# Substitutions at the interface between a nanobody and peptidase inhibitor I9

The target is peptidase inhibitor I9 from *Candidatus* Methanoperedens nitroreducens, possibly a single domain of the protein: MSKITEELSKKIEEAERIDPNQKIPVIVTFDPDLDISAIERAGLHIRNKFPEINAVSGTVTASAAKRISEIKGVKIIEYDSRVYAL

The starting binder is a nanobody of 121 residues, numbered sequentially rather than by an antibody scheme: QVQLVESGGRLVQTGGSLRLSCAASGDVGRVVFTGWFRQAPGKEREFVAAITRNVGLTYYADSVAGRFTISRDNAKNTVALQMNSLKPEDTAIYYCAATGTDPLDIVVYYWGQGTQVTVSS

A model of the two together, with the target as the first chain:
């Protein structure tokens, strides 16, 4: 899946082994005409919006990340390392 | 706190090219994207181009798509805007901007002081 970055893929695999309900911080980037509600319905709890780059950040389970990657109009899902950049 | 310093703005002829540079310093780990906005006299500041910090996805306003190219050098924390086929309507102050969140997860914009680009007929 070219939409899911390598770092996020590793976080997804770890969550699937250890705790499938674990929330993973992500940034989802999408085409300008995609309705954000589709991403929310697939399981993203949105925390921030970045309208200039058609992106939202928030949290997902491993299964939600996979569902979001299948949405037509989603470009990239990446791990949001900002949560740990202190 | 993220500090941004632009350089490269100058007078050029219509059809010419120009490269702007933006150096970022400080706490860049919370930045989601760095990019360029511009403000022409009598107009509101408008988005020009952006590049995401981690993946390097690029975005352009319709008015510059195909003529401008944004690029990054994460090792030097710099972002550049290559502007080709310049038109008089590209005349503006160009601001480097970085967007992310503060430690309380509130969206913030950091701005440089701006660099003047003037495109003569």
């Amino acid at each position: 899946m070219s939409k899911i970055t390598e770092e996020l893929s590793k976080k997804i695999e770890e969550a699937e082994r250890i705790d499938p309900n674990q929330k993973i911080p992500v940034i989802v980037t999408f085409d300008p005409d995609l309705d954000i509600s589709a991403i929310e319905r697939a399981g993203l709890h949105i925390r921030n919006k970045f309208p200039e780059i058609n992106a939202v950040s928030g949290t997902v389970t491993a299964s939600a990340a996979k569902r979001i990657s299948e949405i037509k109009g989603v470009k990239i899902i990446e791990y949001d390392s900002r949560v740990y950049a202190l | 706190q993220v500090q941004l310093v632009e350089s490269g703005g100058r007078l050029v002829q219509t059809g010419g090219s120009l490269r702007l540079s933006c150096a970022a310093s400080g706490d860049v780990g919370r930045v989601v994207f760095t990019g360029w906005f511009r403000q022409a006299p009598g107009k509101e500041r408008e988005f020009v181009a952006a590049i995401t910090r981690n993946v390097g996805l690029t975005y352009y306003a319709d008015s510059v798509a195909g003529r401008f190219t944004i690029s990054r050098d994460n090792a030097k924390n710099t972002v550049a805007l290559q502007m080709n086929s310049l038109k008089p309507e590209d005349t503006a102050i160009y601001y480097c901007a970085a967007t992310g969140t503060d430690p309380l997860d509130i969206v913030v914009y950091y701005w440089g002081q701006g660099t003047q680009v003037t495109v003569s007929s």

The site centres on a stretch of target strand and loop running from Arg47 to Ile53. Neighbouring strands contribute Ile27, Thr29, Ile76 and Glu78, and a helical segment contributes Arg82. The nanobody meets this surface with all three CDR loops and with its framework residues Phe37 and Phe47.

All structures and outcomes are computed, so "stronger" and "weaker" describe predicted interface quality, without experimental support. Each mutant is built from and compared with the template, the best design up to that point. Substitutions are always in the binder.

## The surface around target Phe50 and Ile53

The first mutant combines Y59V in CDR2 with V107K in CDR3, and the modelled interaction gets stronger. Tyr59 lies against target Thr29 and Ile53 and hydrogen-bonds to the Ile53 backbone, whereas valine keeps only the Ile53 packing. At position 107, valine's contact with target Asn48 gives way to a lysine that rests on Phe50 and hydrogen-bonds to the Lys49 backbone. Lysine plausibly suits this spot because its long hydrocarbon stem ends in a hydrogen-bond donor. The credit cannot be divided from this mutant alone, and both substitutions enter the template.

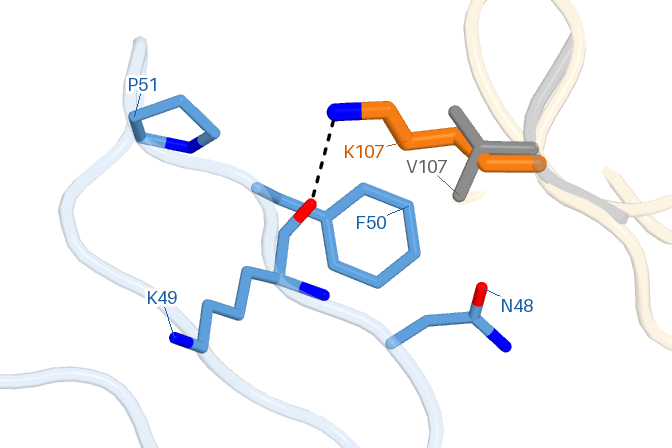
V107K beside target Asn48, Lys49, Phe50 and Pro51, with the old side chain in gray, the new one in orange and target residues in blue. These views use one predicted model apiece and draw its polar contacts as dashes; only those that persist from model to model count as bonds in the text.

Pairing F33L in CDR1 with V59I makes the modelled interaction much weaker. In the template, Phe33 spans target Phe50, Glu52 and Ile53, and Val59 also touches Ile53, but the mutant has no reliable bound arrangement. Both replacements remain hydrophobic, so shape may be at fault, through either the missing flat ring or the extra carbon at position 59.

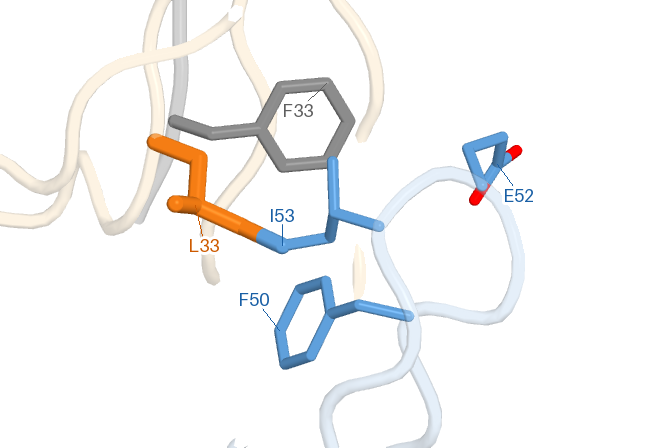
F33L with target Phe50, Glu52 and Ile53.

With G29F in CDR1 and D105Y in CDR3, the predicted interaction weakens. Binder Gly29 only grazes target Arg82, and phenylalanine does little more at Val83 and Tyr84. Asp105 forms salt bridges with target Arg47 and Arg82, which tyrosine replaces with packing on Arg47. Its side-chain hydrogen bond to target Asn48 also goes, as does the bond from binder Thr101 to Arg82. Removing an acid from between two arginines is a likely cost, although G29F may contribute.

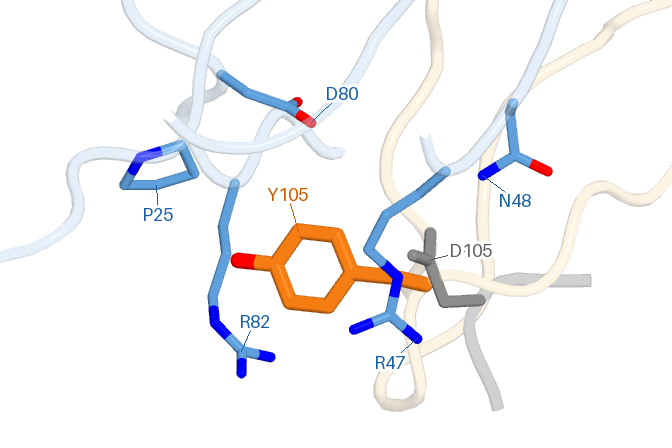
D105Y among target Pro25, Arg47, Asn48, Asp80 and Arg82.

The single substitution F33H strengthens the modelled interaction. Histidine covers the same target residues as phenylalanine: Phe50, Glu52 and Ile53. Elsewhere, the backbone of binder Arg30 gains a hydrogen bond to target Arg82, and binder Thr52 settles against Ile53. A smaller, more polar ring may better suit a patch where a glutamate sits beside two hydrophobic side chains. His33 is carried forward.

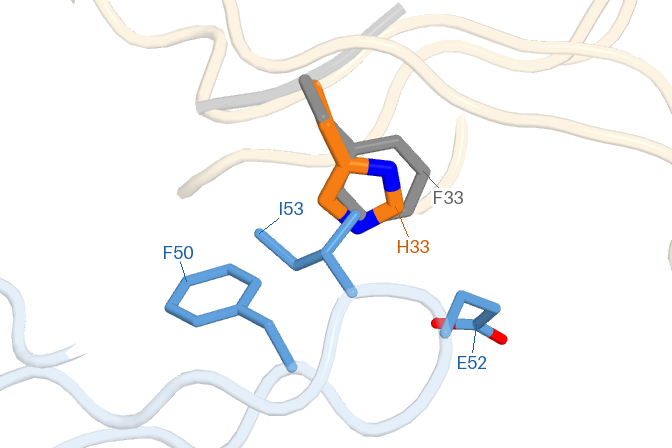
F33H against target Phe50, Glu52 and Ile53.

G100W, in CDR3, leaves the modelled interaction far weaker. Gly100 sits just within reach of target Phe50 and Arg82, yet tryptophan finds no consistent partner. Binder Thr101 gains packing on Arg82, while the backbone hydrogen bonds from binder Arg30 to Arg82 and from Lys107 to target Asn48 disappear. The loop may need glycine's small size or conformational freedom here.

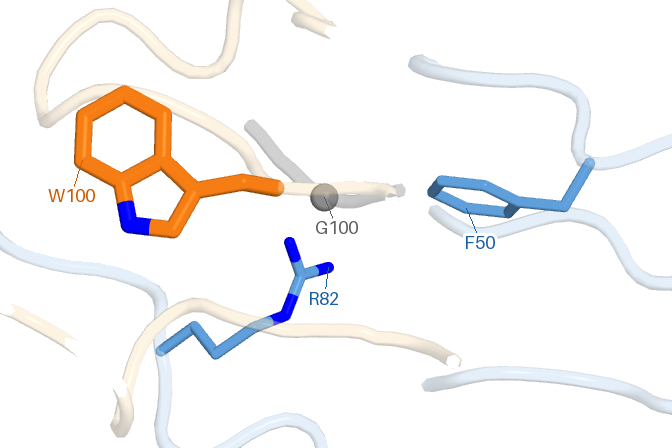
G100W near target Phe50 and Arg82.

V59Y restores the starting residue, and the predicted interaction becomes much weaker. Tyrosine packs on target Ile53 as valine does and even recovers its hydrogen bond to that residue's backbone, while binder Arg30 loses its backbone bond to target Arg82. These contacts do not readily explain so large a decline. The comparison does show that valine is preferred in this template, despite the hydrogen bond that tyrosine offers.

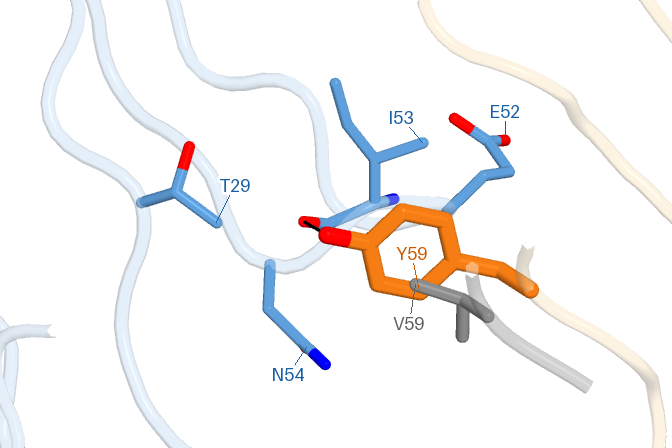
V59Y with target Thr29, Glu52, Ile53 and Asn54.

When H33D is combined with A50P in CDR2, the modelled interaction weakens sharply, and the complex can no longer be placed with confidence. Aspartate removes the ring that covers target Phe50 and Ile53 and would bring a negative charge close to Glu52. Binder Ala50 makes only marginal contact with Ile53, but proline there could distort the strand supporting CDR2. Either change could be responsible.

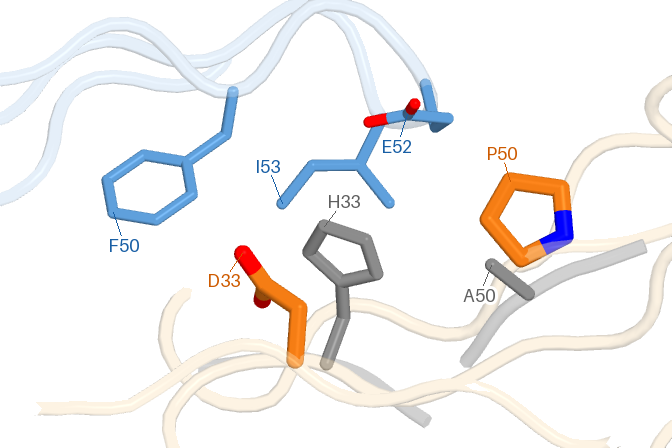
H33D and A50P laid onto the template's pose, with target Phe50, Glu52 and Ile53.

## The charged flanks at target Glu52 and Arg82

The mutant carrying G29S and Y109P has a far weaker modelled interaction. Binder Gly29 scarcely reaches target Arg82, whereas Tyr109 in CDR3 both packs on target Glu52 and hydrogen-bonds to it. Proline cannot reproduce tyrosine's ring and hydroxyl, and it constrains the backbone. This is the more obvious explanation for the absence of a dependable pose, though the serine is not tested separately.

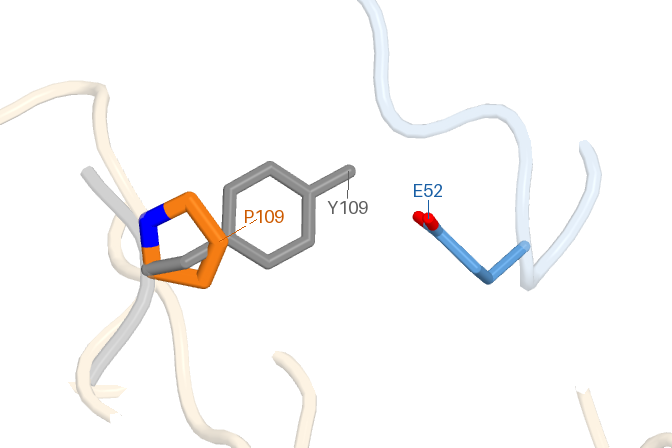
Y109P laid onto the template's pose beside target Glu52.

A50E and G100E together also weaken the predicted interaction greatly, leaving no well-defined complex. Both replace small residues at the very edge of contact, binder Ala50 by target Ile53 and Gly100 by target Phe50 and Arg82. Long, charged side chains may be hard to accommodate beside these hydrophobic residues, and a glutamate at position 50 could also repel target Glu52.

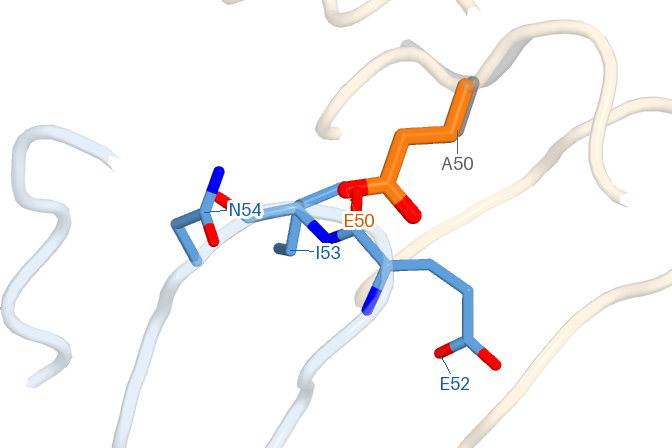
A50E laid onto the template's pose, near target Glu52, Ile53 and Asn54.

Under R30E, a charge reversal in CDR1, the modelled interaction gets much weaker. Binder Arg30 hydrogen-bonds to target Arg82 through its backbone, and a glutamate might seem a better neighbour for that positive charge. Nevertheless, no credible pose emerges. The contacts do not account for this, and proximity to an arginine is evidently not reason enough to introduce an acid.

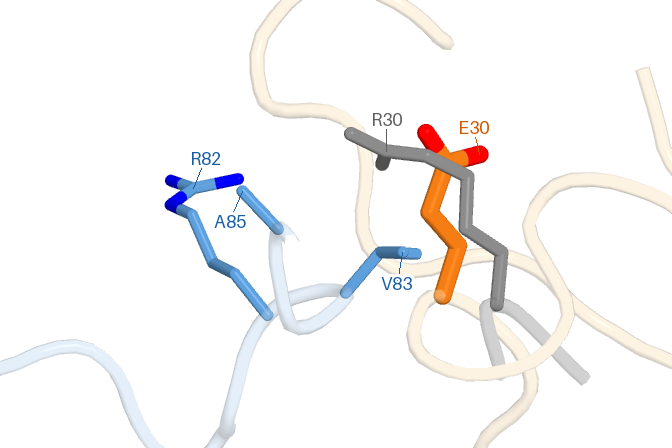
R30E near target Arg82, Val83 and Ala85.

## The target strands at Thr29, Ile76 and Asn48

L57Q, in CDR2, gives a weaker modelled interaction. Binder Leu57 bridges target Thr29 and Ile76, but glutamine retains only Thr29. Its polar amide is probably a poorer partner for the isoleucine than leucine's branched hydrocarbon tip.

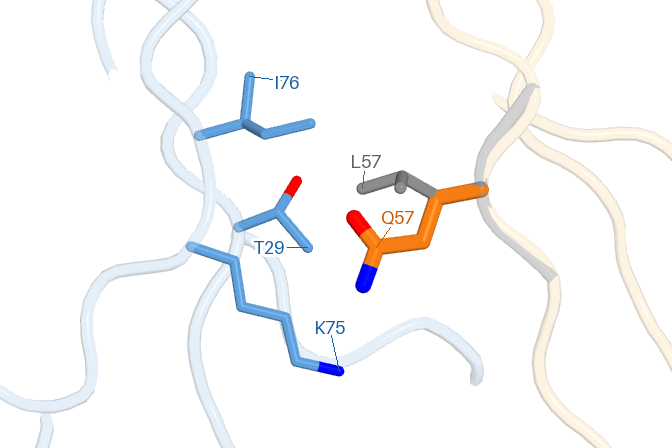
L57Q with target Thr29, Lys75 and Ile76.

With L57G at the same position, the predicted interaction is far weaker than the template's. Glycine has no side chain to offer target Thr29 or Ile76, and the binder's placement becomes uncertain. Taken together, the two mutants suggest that this position needs bulk, preferably nonpolar, although glycine may also loosen the loop.

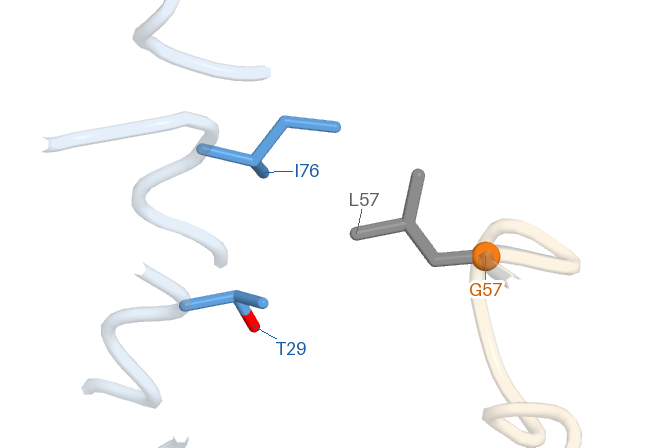
L57G laid onto the template's pose, facing target Thr29 and Ile76.

Shortening a CDR3 side chain with K107A weakens the modelled interaction. Alanine preserves the backbone hydrogen bond to target Asn48 but loses lysine's packing on Phe50 and its bond to the Lys49 backbone. The contacts of binder Arg30 with target Arg82 and of His33 with Glu52 also lapse. Since the local backbone bond survives, the lysine side chain appears to make a contribution of its own.

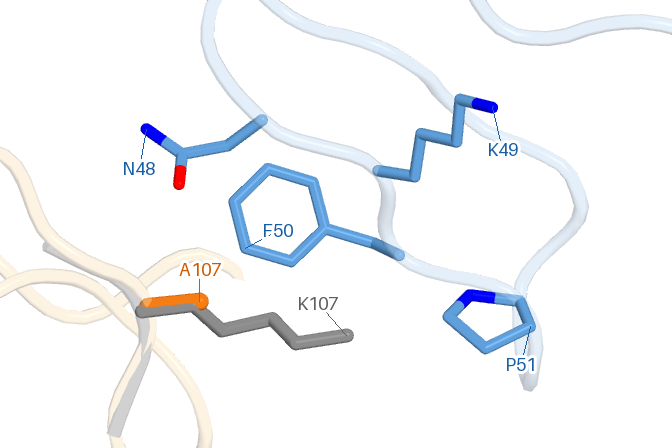
K107A beside target Asn48, Lys49, Phe50 and Pro51.

## CDR2 and CDR3 facing target Glu78, Arg82 and Phe50

N54G in CDR2 and T101I in CDR3 jointly make the modelled interaction much weaker. Each removes a hydrogen bond, from binder Asn54 to target Glu78 and from Thr101 to target Arg82. Glycine hardly reaches Glu78, isoleucine packs on target Phe50, and the whole binder shifts. Binder Ala24 now meets target Leu86 and binder Val28 meets Tyr84 and Ala85, while binder Arg30 and Val32 lose their contacts with Arg82. The new packing apparently fails to compensate for the lost polar contacts.

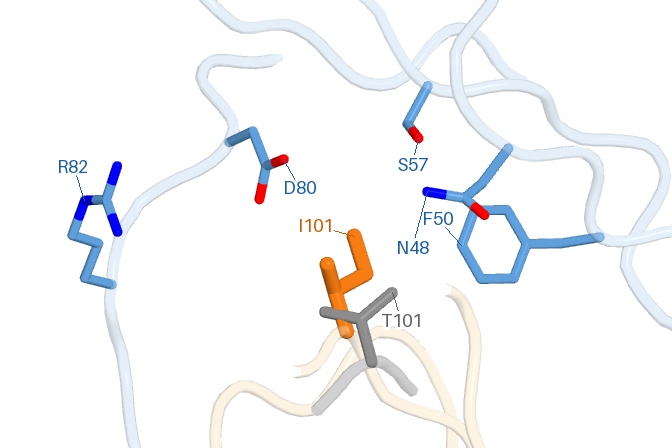
T101I with target Asn48, Phe50, Ser57, Asp80 and Arg82.

For G100D with T101S, the predicted interaction again weakens greatly, and no trustworthy pose remains. Serine retains the hydroxyl that could continue threonine's hydrogen bond to target Arg82, so suspicion falls more on the aspartate, which replaces a glycine close to target Phe50. That reading fits the other mutants at position 100, but the loss of threonine's methyl group may matter too.

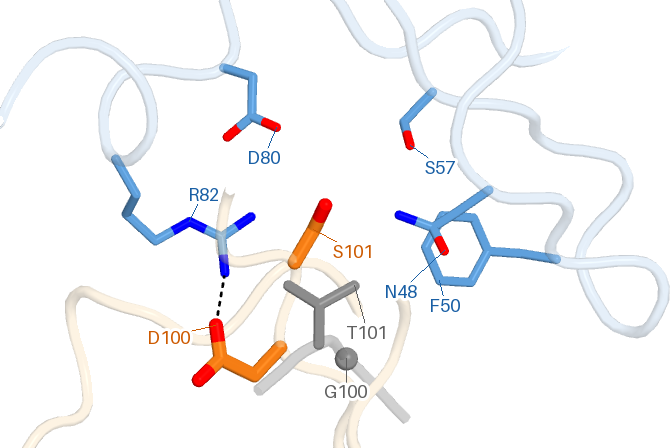
T101S and G100D with target Asn48, Phe50, Ser57, Asp80 and Arg82.

D105N produces a weaker modelled interaction. Asparagine keeps the backbone hydrogen bond to target Asn48 and adds one through its side chain, but gives up aspartate's salt bridge and packing with target Arg47. Because the two residues are nearly the same size, the result points to the negative charge, in agreement with the earlier mutant containing D105Y.

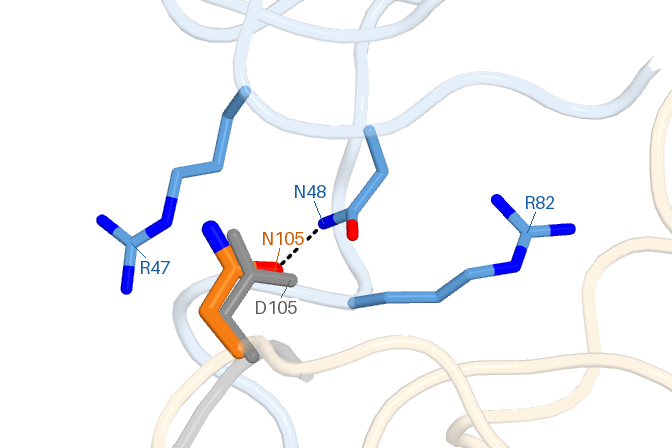
D105N beside target Arg47, Asn48 and Arg82.

The modelled interaction of the T101K mutant is far weaker. Threonine's hydrogen bond to target Arg82 is exchanged for a long, positive side chain, and the binder finds no convincing position. Repulsion from Arg82 or crowding could explain this. The isoleucine and serine mutants also fare badly, though each carries a second substitution.

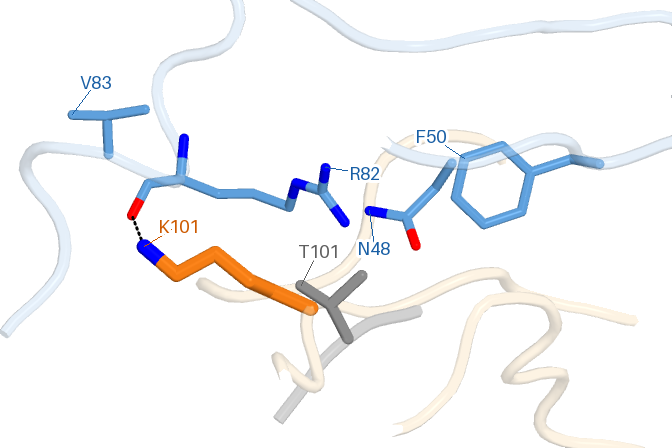
T101K near target Asn48, Phe50, Arg82 and Val83.

Combining T52Y and N54H in CDR2 weakens the predicted interaction by a wide margin. Binder Thr52 rests on target Ile53 and binder Asn54 hydrogen-bonds to target Glu78, but neither contact can be followed in the mutant, whose pose is unreliable. Two rings may be too bulky for this part of the loop, and their effects cannot be separated.

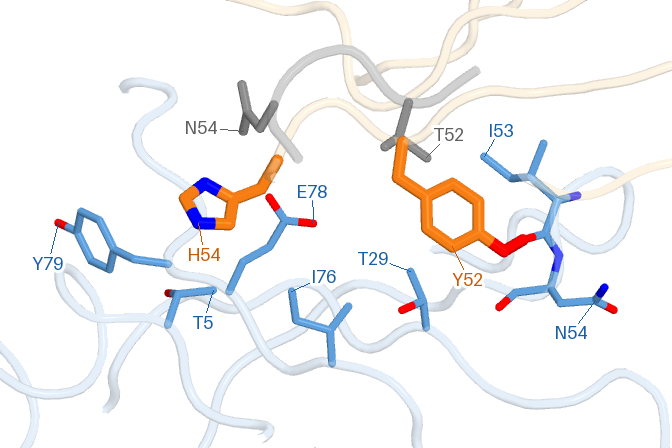
T52Y and N54H with target Thr5, Thr29, Ile53, Asn54, Ile76, Glu78 and Tyr79.

With T99V in CDR3, the modelled interaction gets stronger. Both residues pack on target Phe50, and valine keeps threonine's branched shape while exchanging a hydroxyl for a methyl, probably a better match for an aromatic ring. The gain comes even though binder Arg30 loses its backbone bond to target Arg82 and His33 loses contact with Glu52, so neither contact seems essential. Val99 joins the template.

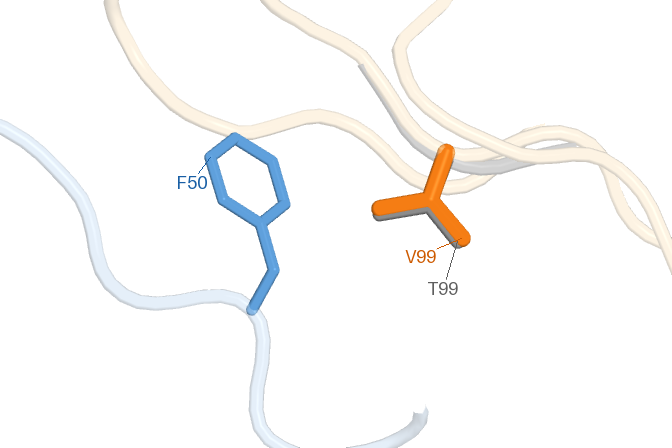
T99V against target Phe50.

## The interface as a whole

The best design carries F33H, Y59V, T99V and V107K. Its interface is predicted with confidence, and its modelled interaction is far stronger than that of the starting nanobody.

Its sequence is: QVQLVESGGRLVQTGGSLRLSCAASGDVGRVVHTGWFRQAPGKEREFVAAITRNVGLTVYADSVAGRFTISRDNAKNTVALQMNSLKPEDTAIYYCAAVGTDPLDIKVYYWGQGTQVTVSS

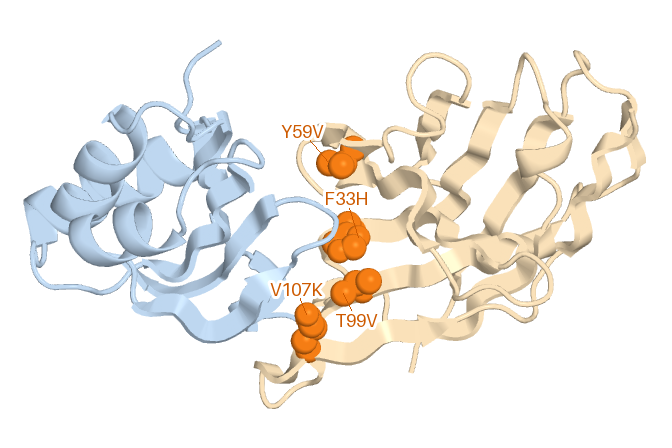
The final complex, with the target in pale blue, the binder in pale orange and the side chains that differ from the start as orange spheres.

The predictions favor close, moderately sized packing around target Phe50 and Ile53. Phe50 is covered by binder Val32, His33, Val99 and the stem of Lys107, and Ile53 by His33, Thr52 and Val59. Position 33 does best with a small polar ring, positions 59 and 99 with valine, and position 57 with a nonpolar side chain large enough to reach the strands at target Thr29.

Around this core, the models favor a negative charge at binder position 105 for target Arg47 and Arg82, and a long hydrogen-bond donor at 107 for the target Lys49 backbone. Binder Asn54 bonds to target Glu78, while Tyr109, Phe37 and Phe47 meet target Glu52, although none of these four is tested alone. Binder Arg30, Gly100 and Thr101 are best retained, even though none makes a steady bond or packing contact in the final model.

The predictions disfavor bulk or charge at binder position 100, lysine at 101, glutamate at 30, tyrosine at 59, and neutralizing Asp105 or truncating Leu57 or Lys107. Mutants that add prolines or enlarge several small residues at once also fare poorly. An extra hydrogen bond does not guarantee a stronger modelled interaction at this site, where the shape and polarity of each side chain appear to matter more.